# Reshaping a nanobody against a GFA family protein

A proline in a surface loop was the landmark of this site on a GFA family protein from Pseudomonadota. Around it lay acidic side chains, small glycines and a patch of nonpolar strand residues. All structures and binding changes described here were computed by a model, and none was measured.

Target sequence: MITGSCLCGAVRYEYGGEFGTITVCHCSDCRKAQGSASVVAAPVEADKFHWTQGRDMISEYESSPGKKRAFCRQCGAPLYSRKDDSPGLLRLRMGTIDTPTDARPAAHIFAANLPAWAAMDDALPRYERHEPGRD

Starting nanobody: QVQLQESGGGLVQAGGSLRLSCAASGRTSSIIAMAWFRQTPGKEREFVAAIYWSSGNTLYADSVKGRLTISRGNAKNTVSLQMNVLKPDDTAVYYCAAQTLLNKDFKTYWGQGTQVTVSS

Predicted starting complex, target first:
Amino acid sequence: MITGSCLCGAVRYEYGGEFGTITVCHCSDCRKAQGSASVVAAPVEADKFHWTQGRDMISEYESSPGKKRAFCRQCGAPLYSRKDDSPGLLRLRMGTIDTPTDARPAAHIFAANLPAWAAMDDALPRYERHEPGRD
Amino acid sequence: QVQLQESGGGLVQAGGSLRLSCAASGRTSSIIAMAWFRQTPGKEREFVAAIYWSSGNTLYADSVKGRLTISRGNAKNTVSLQMNVLKPDDTAVYYCAAQTLLNKDFKTYWGQGTQVTVSS
Repeated sequence: MITGSCLCGAVRYEYGGEFGTITVCHCSDCRKAQGSASVVAAPVEADKFHWTQGRDMISEYESSPGKKRAFCRQCGAPLYSRKDDSPGLLRLRMGTIDTPTDARPAAHIFAANLPAWAAMDDALPRYERHEPGRD
Repeated sequence: QVQLQESGGGLVQAGGSLRLSCAASGRTSSIIAMAWFRQTPGKEREFVAAIYWSSGNTLYADSVKGRLTISRGNAKNTVSLQMNVLKPDDTAVYYCAAQTLLNKDFKTYWGQGTQVTVSS
């Protein structure tokens, strides 16, 4: 059982499933949404993800048609993204996880969008777009 | 690989009812959710309803709450959309979708669609 929270603690969740292929996304939307060089996201089954506190504090922003990014409206912490055409899937922001996990990123995606001030200094595969199997 | 076949579309008077069905075949053991979407010409595809395969929990778009009901069908690996109190705005091609999880890969499979036309 994985648990997580936003920065201010008003929002809390639990997740009872396994993670899909974890990616480090460098696309411009991800960089802006996270305020960072990337988003580290774990695909999770939406049906096994449950708010345990503060569901009413969650807001969503539609960053492109059908793509929603959930965040705590009190502290701004991003929690996940989702697509309307994939209702069984959330992409959980790993930085919100509070419990220990052995899960690790498997790839960098949209890797050409890495900004000049940041580096990829691991040996993970790098893709110009999504990782194999997603599209 | 999952294949989807929709049925049950047609022409119906406003205020009437229609029941859509979708049958899944192939590697169906990997299905985690099934859903209905709809699309009108010149507009983007719109989420209608979903049912999670293991729990049976359902999710609905605000525009259809109280009028449309998704449920597991009578046959294995089927989903139904019961459509009540239909309005001309419900006119669209309705697509069935199945979402799968296999070997850490989430994928979505789509049917070919079935036309629903609601006349005033």

Target residues are labelled as such throughout, and all others belong to the nanobody. At the start, F47 and A50 rested against the proline, target P87. CDR2 hydrogen-bonded to target D47, while CDR3 reached across the strands and neighboring loops. Each variant was built on the best design so far, called the template, and compared with it.

## 1. Y52F+L101R+F106H

Relative to the starting template, Y52F+L101R+F106H was predicted to be highly detrimental to binding. Y52 in CDR2 had hydrogen-bonded to the backbone of target P87. In CDR3, L101 had touched target E45, and F106 had covered target P43, V44, E45 and L89.

The variant could not be placed reliably on the target. Removing the tyrosine hydroxyl and making both CDR3 positions more polar might each have contributed.

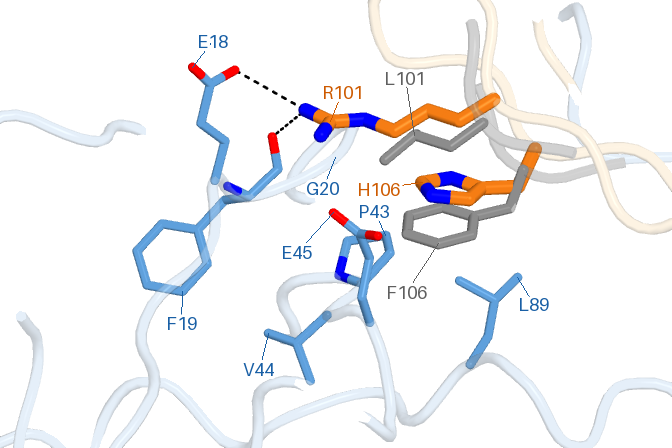
F106H and L101R near target E18, P43, E45 and L89, with old side chains gray, new ones orange and target residues blue. The close-ups each come from a single predicted structure, whose polar contacts are dashed; the discussion ignores those that don't recur across predictions.

## 2. Y52T+Q99F+K104D

The Y52T+Q99F+K104D variant was expected to lose affinity. T52 hydrogen-bonded to target D47 but no longer to target P87. In CDR3, F99 lay against target D85 and P87, giving up the glutamine's bond to the backbone of target G88. D104 still touched target G20 but lost the backbone pairing with target T21. Every mutation thus removed a bond to the target's main chain, a plausible shared cause.

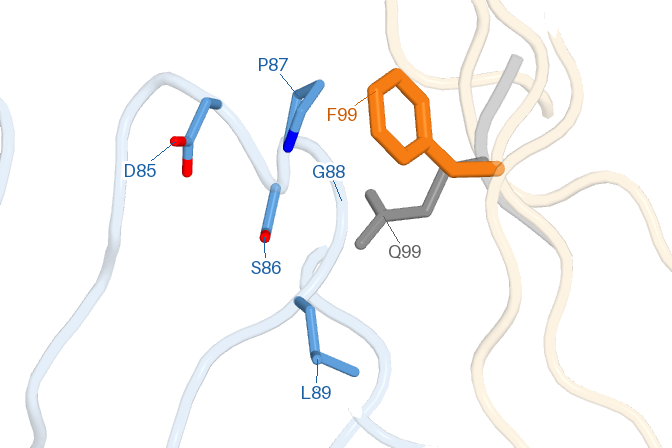
Q99F beside the target segment from D85 to L89.

## 3. Y52K

Upon Y52K, the complex was predicted to form less readily. Lysine kept the tyrosine's contacts with target A46 and D47 but not its bond to the backbone of target P87. Farther away, K104 lost its pairing with target T21, and framework W110 left target D85. A positive charge near an aspartate apparently could not replace a rigid ring presenting a hydroxyl.

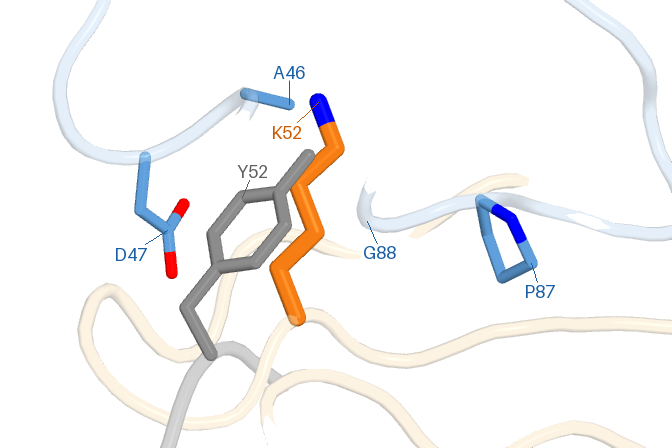
Y52K with target A46, D47, P87 and G88.

## 4. Y52K+K104R+F106L

When it came to Y52K+K104R+F106L, modelled binding got much worse. The nanobody shifted, and K52 touched only target A46. R104 lay along target F19 and G20, with a backbone hydrogen bond to target E18. L106 retained only target L89 from the patch that phenylalanine had covered. Because Y52K alone had cost less, the CDR3 mutations probably added to the damage.

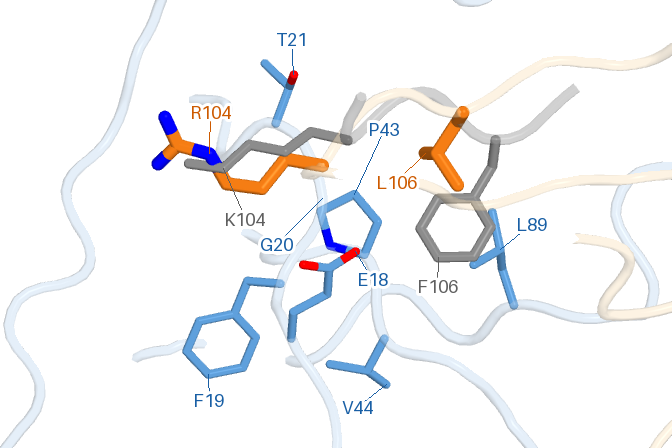
F106L and K104R among target E18, F19, G20, P43 and L89.

## 5. A50P

Given A50P, the variant was expected to fall short of the template. This CDR2 alanine had sat against target P87, which the new proline only grazed. Although A35 picked up contact with target P87, Q99 lost its bond to target G88. Proline restricts the backbone and lacks an amide hydrogen, so it may have disturbed the fit around the target loop.

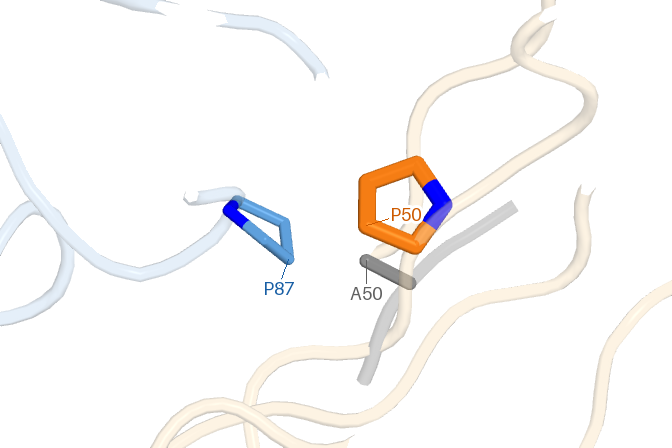
A50P next to target P87.

## 6. Y52S+N57T+T108I

Y52S+N57T+T108I was computed to be strongly detrimental relative to the template. Y52 and N57 had hydrogen-bonded to target P87 and D47, respectively, while T108 in CDR3 had only brushed target D85 and S86. No dependable binding arrangement emerged. Serine's short reach was a reasonable suspect, given the earlier losses at position 52, but its effect was not isolated.

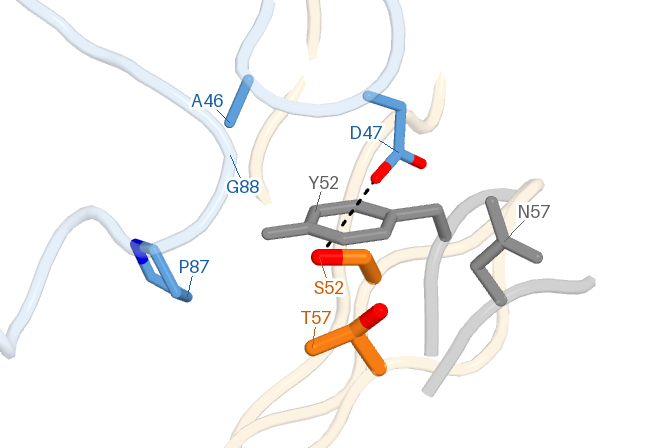
Y52S and N57T near target A46, D47 and P87.

## 7. I32H

The I32H variant was predicted to lose a great deal of affinity. I32 in CDR1 had leaned on target E45, whereas histidine contacted target G88 and bonded to its backbone. Framework E44 also lost touch with target P65. Burying a polar ring may have cost more than the new bond returned, though the contacts did not fully explain so large a loss.

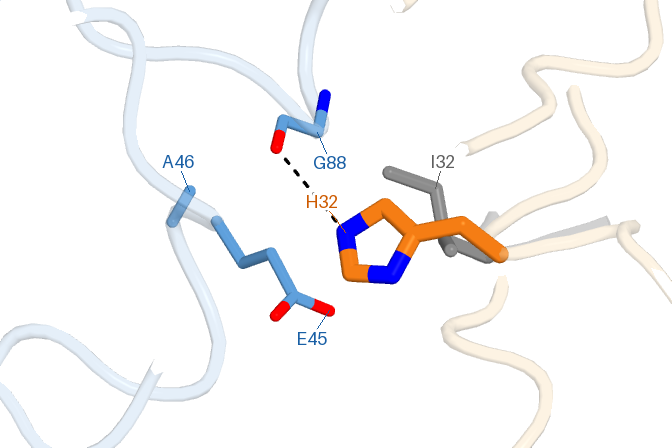
I32H with target E45, A46 and G88.

## 8. L101F

Upon L101F, the modelled complex formed more readily. Phenylalanine preserved the leucine's contact with target E45 and extended to target E18 and G20. Nearby, K104 gained a further backbone hydrogen bond with target T21. Glycine leaves its main chain open to a flat ring, so the broader side chain probably covered surface that leucine had missed. This variant became the template.

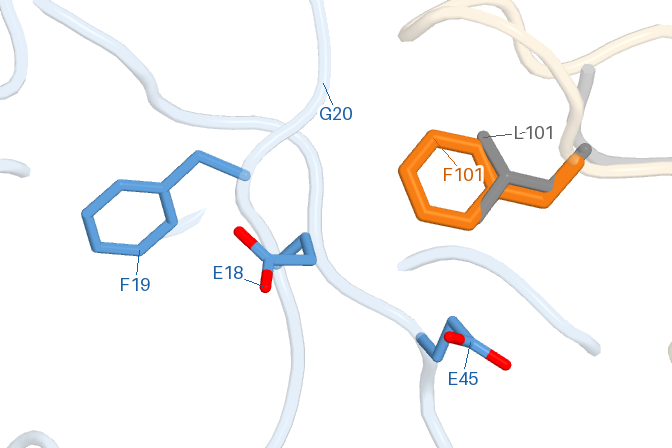
L101F beside target E18, F19, G20 and E45.

## 9. A35R+Q99Y+F106V

With A35R+Q99Y+F106V, predicted binding got far worse. A35 in CDR1 had been just within reach of target P87, Q99 had lined target S86 through G88, and F106 had covered the strand patch. The model found no trustworthy placement for the variant. Larger residues may have crowded the target loop while the small valine left the strands uncovered.

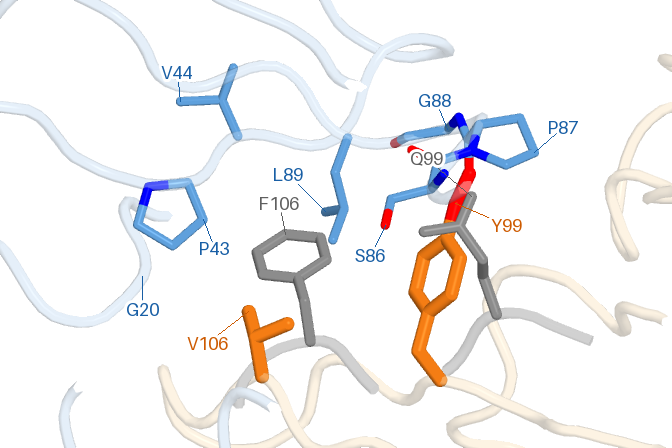
F106V and Q99Y near target P43, V44, P87, G88 and L89.

## 10. A33D+S55F+K107F

Given A33D+S55F+K107F, the variant was expected to fall far short of the template. A33 in CDR1 had made no lasting contact, S55 in CDR2 had hydrogen-bonded to target D47, and K107 in CDR3 had touched target G133. The new complex was too uncertain to interpret. Losing the serine hydroxyl and making the nanobody more negative against an acidic site were both possible causes.

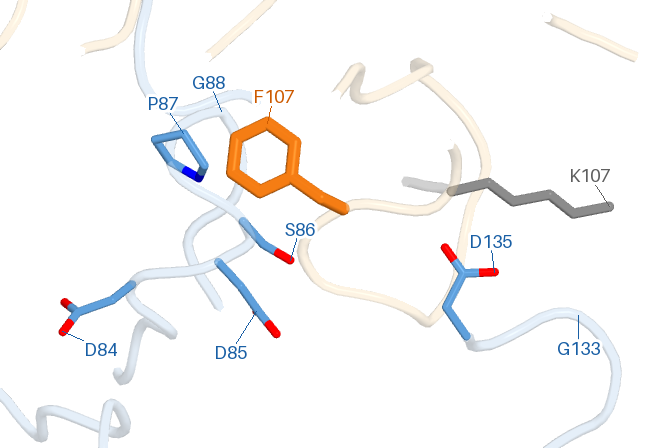
K107F near target D85, G133 and D135, with the variant overlaid on the template's pose.

## 11. A33V+Q99E+T108N

Relative to the template, A33V+Q99E+T108N was predicted to be beneficial for binding. V33 just reached target P87 and G88, and E99 kept the glutamine's contacts, including the bond to target G88. Where threonine had only skimmed the loop, N108 hydrogen-bonded to target S86 and the backbone of target D85. Framework R45 also gained a salt bridge to target D85.

An amide that both donates and accepts hydrogen bonds plausibly suited this polar loop, but none of these mutations was tested alone. All three joined L101F in the new template.

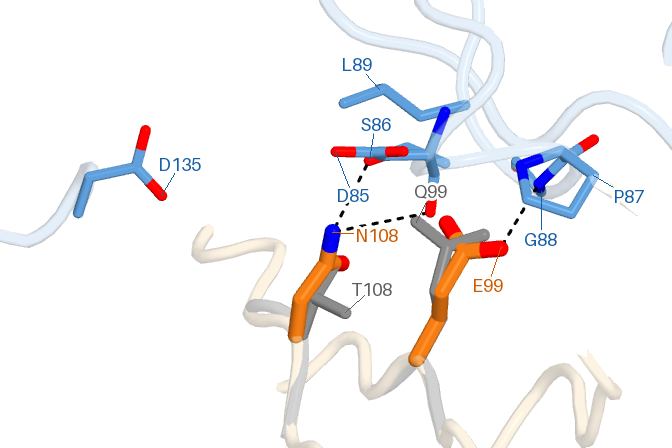
Q99E and T108N along target D85, S86, P87 and G88.

## 12. N57Q

The N57Q variant was expected to keep roughly the template's affinity. The longer amide lost its hydrogen bond to target D47, while S55 gained a backbone bond to that residue. The R45 salt bridge and the packing of Y52 against target P87 also disappeared. Neighboring CDR2 residues may have compensated, and the template kept N57.

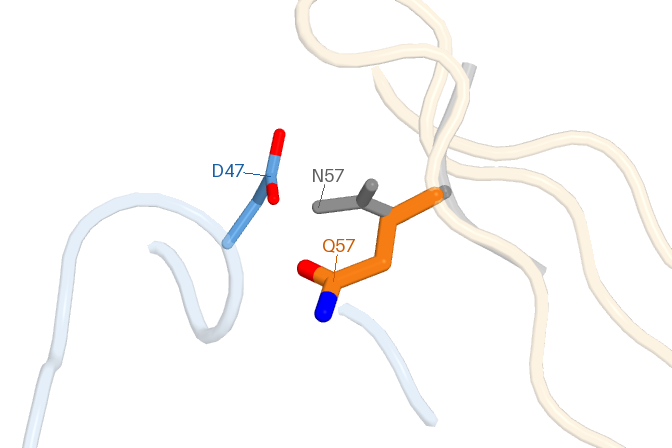
N57Q beside target D47.

## 13. K104L

Upon K104L, the complex was predicted to form much less readily. K104 had rested on target G20 and made backbone hydrogen bonds with target T21, but the leucine variant could not be positioned with any certainty. The contacts did not explain this, since leucine has the same backbone groups. Nor was lost positive charge a sufficient explanation, as the variant containing K104D had still settled on the site.

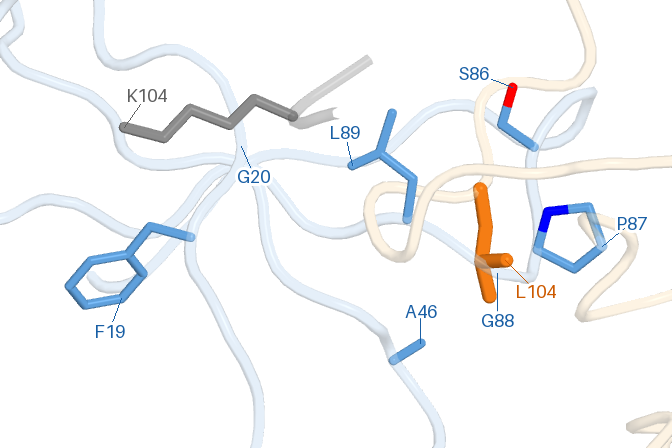
K104L with target F19, G20 and L89, the variant superimposed on the template's pose.

## 14. F106R

As for F106R, computed binding got much worse. Arginine kept contact with target L89 and hydrogen-bonded to target S86, but left target P43, V44 and E45. The R45 salt bridge was lost, along with the contacts of F47 with target P87 and E99's packing against target G88. This single mutation suggested that the strand patch favored a broad nonpolar ring, consistent with the variants carrying histidine, leucine or valine here.

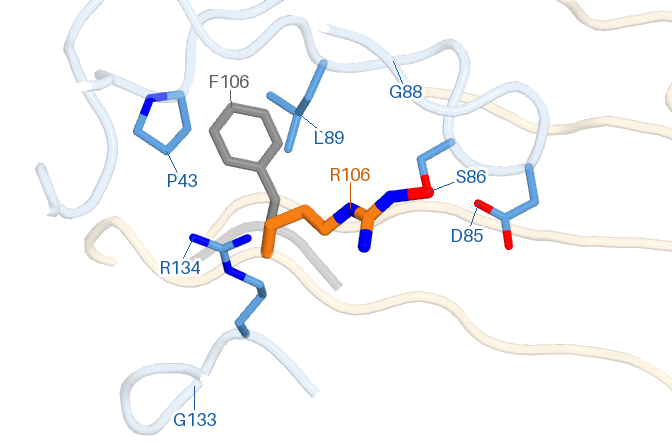
F106R among target P43, S86, G88 and L89.

## 15. N57R

Given N57R, the variant was expected to roughly equal the template. Arginine replaced the hydrogen bond to target D47 with a salt bridge, while Y52 lost its packing against target P87. Ion pairs must pay for shedding water and ordering side chains, which may have cancelled any gain. As with N57Q, the position appeared tolerant, and the template was unchanged.

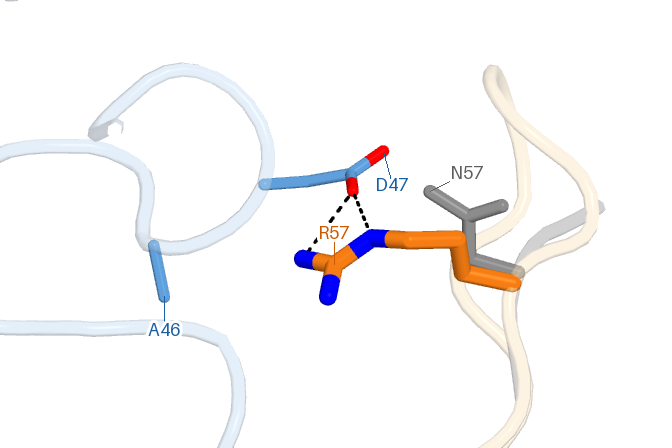
N57R near target A46 and D47.

## 16. L59P

L59P was predicted to be about neutral relative to the template. This CDR2 leucine had only glanced against target P87, and proline made no consistent contact. There was probably little interaction to lose, unlike at position 50. The mutation was not carried forward.

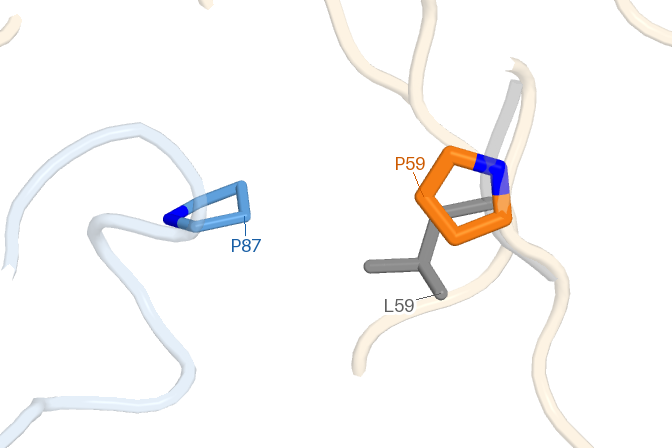
L59P near target P87.

## The resulting design

The best design was variant 11, carrying A33V+Q99E+L101F+T108N. It was predicted to bind far better than the starting nanobody, through a confidently modelled interface.

Final sequence: QVQLQESGGGLVQAGGSLRLSCAASGRTSSIIVMAWFRQTPGKEREFVAAIYWSSGNTLYADSVKGRLTISRGNAKNTVSLQMNVLKPDDTAVYYCAAETFLNKDFKNYWGQGTQVTVSS

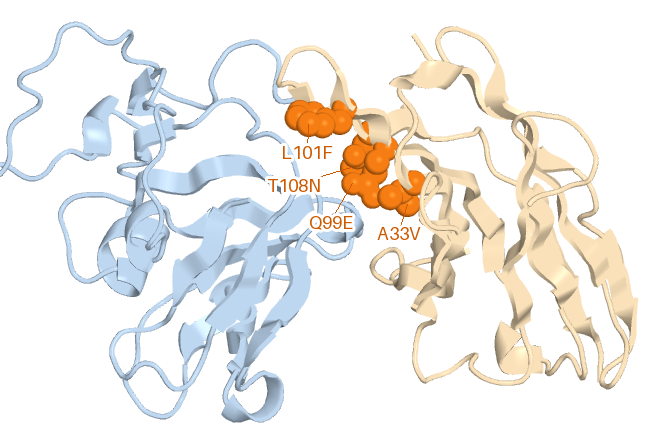
The final complex, with the target pale blue, the nanobody pale orange and the side chains that differ from the start as orange spheres.

## What the predictions favored

In CDR3, the predictions favored phenylalanine at both 106, over the target's strand patch, and 101, spanning target E18, G20 and E45. They also favored keeping K104 beside target G20 and T21, nonpolar I32 against target E45, and Y52 bonded to the backbone of target P87.

Around the target's proline loop, the preferred design combined close packing from F47 and the small A50 with hydrogen-bonding side chains at 99 and 108. E99, N108 and V33 were supported only as a set. Position 57 accepted other polar residues, and position 59 accepted proline, without predicted gain.

The single mutations to avoid were histidine at 32, proline at 50, lysine at 52, leucine at 104 and arginine at 106. Every variant that replaced Y52 or F106 was predicted to bind less well. Despite the site's acidity, adding positive charge never improved predicted binding, and the gains came with broader aromatic coverage and added hydrogen bonds to the target's loops.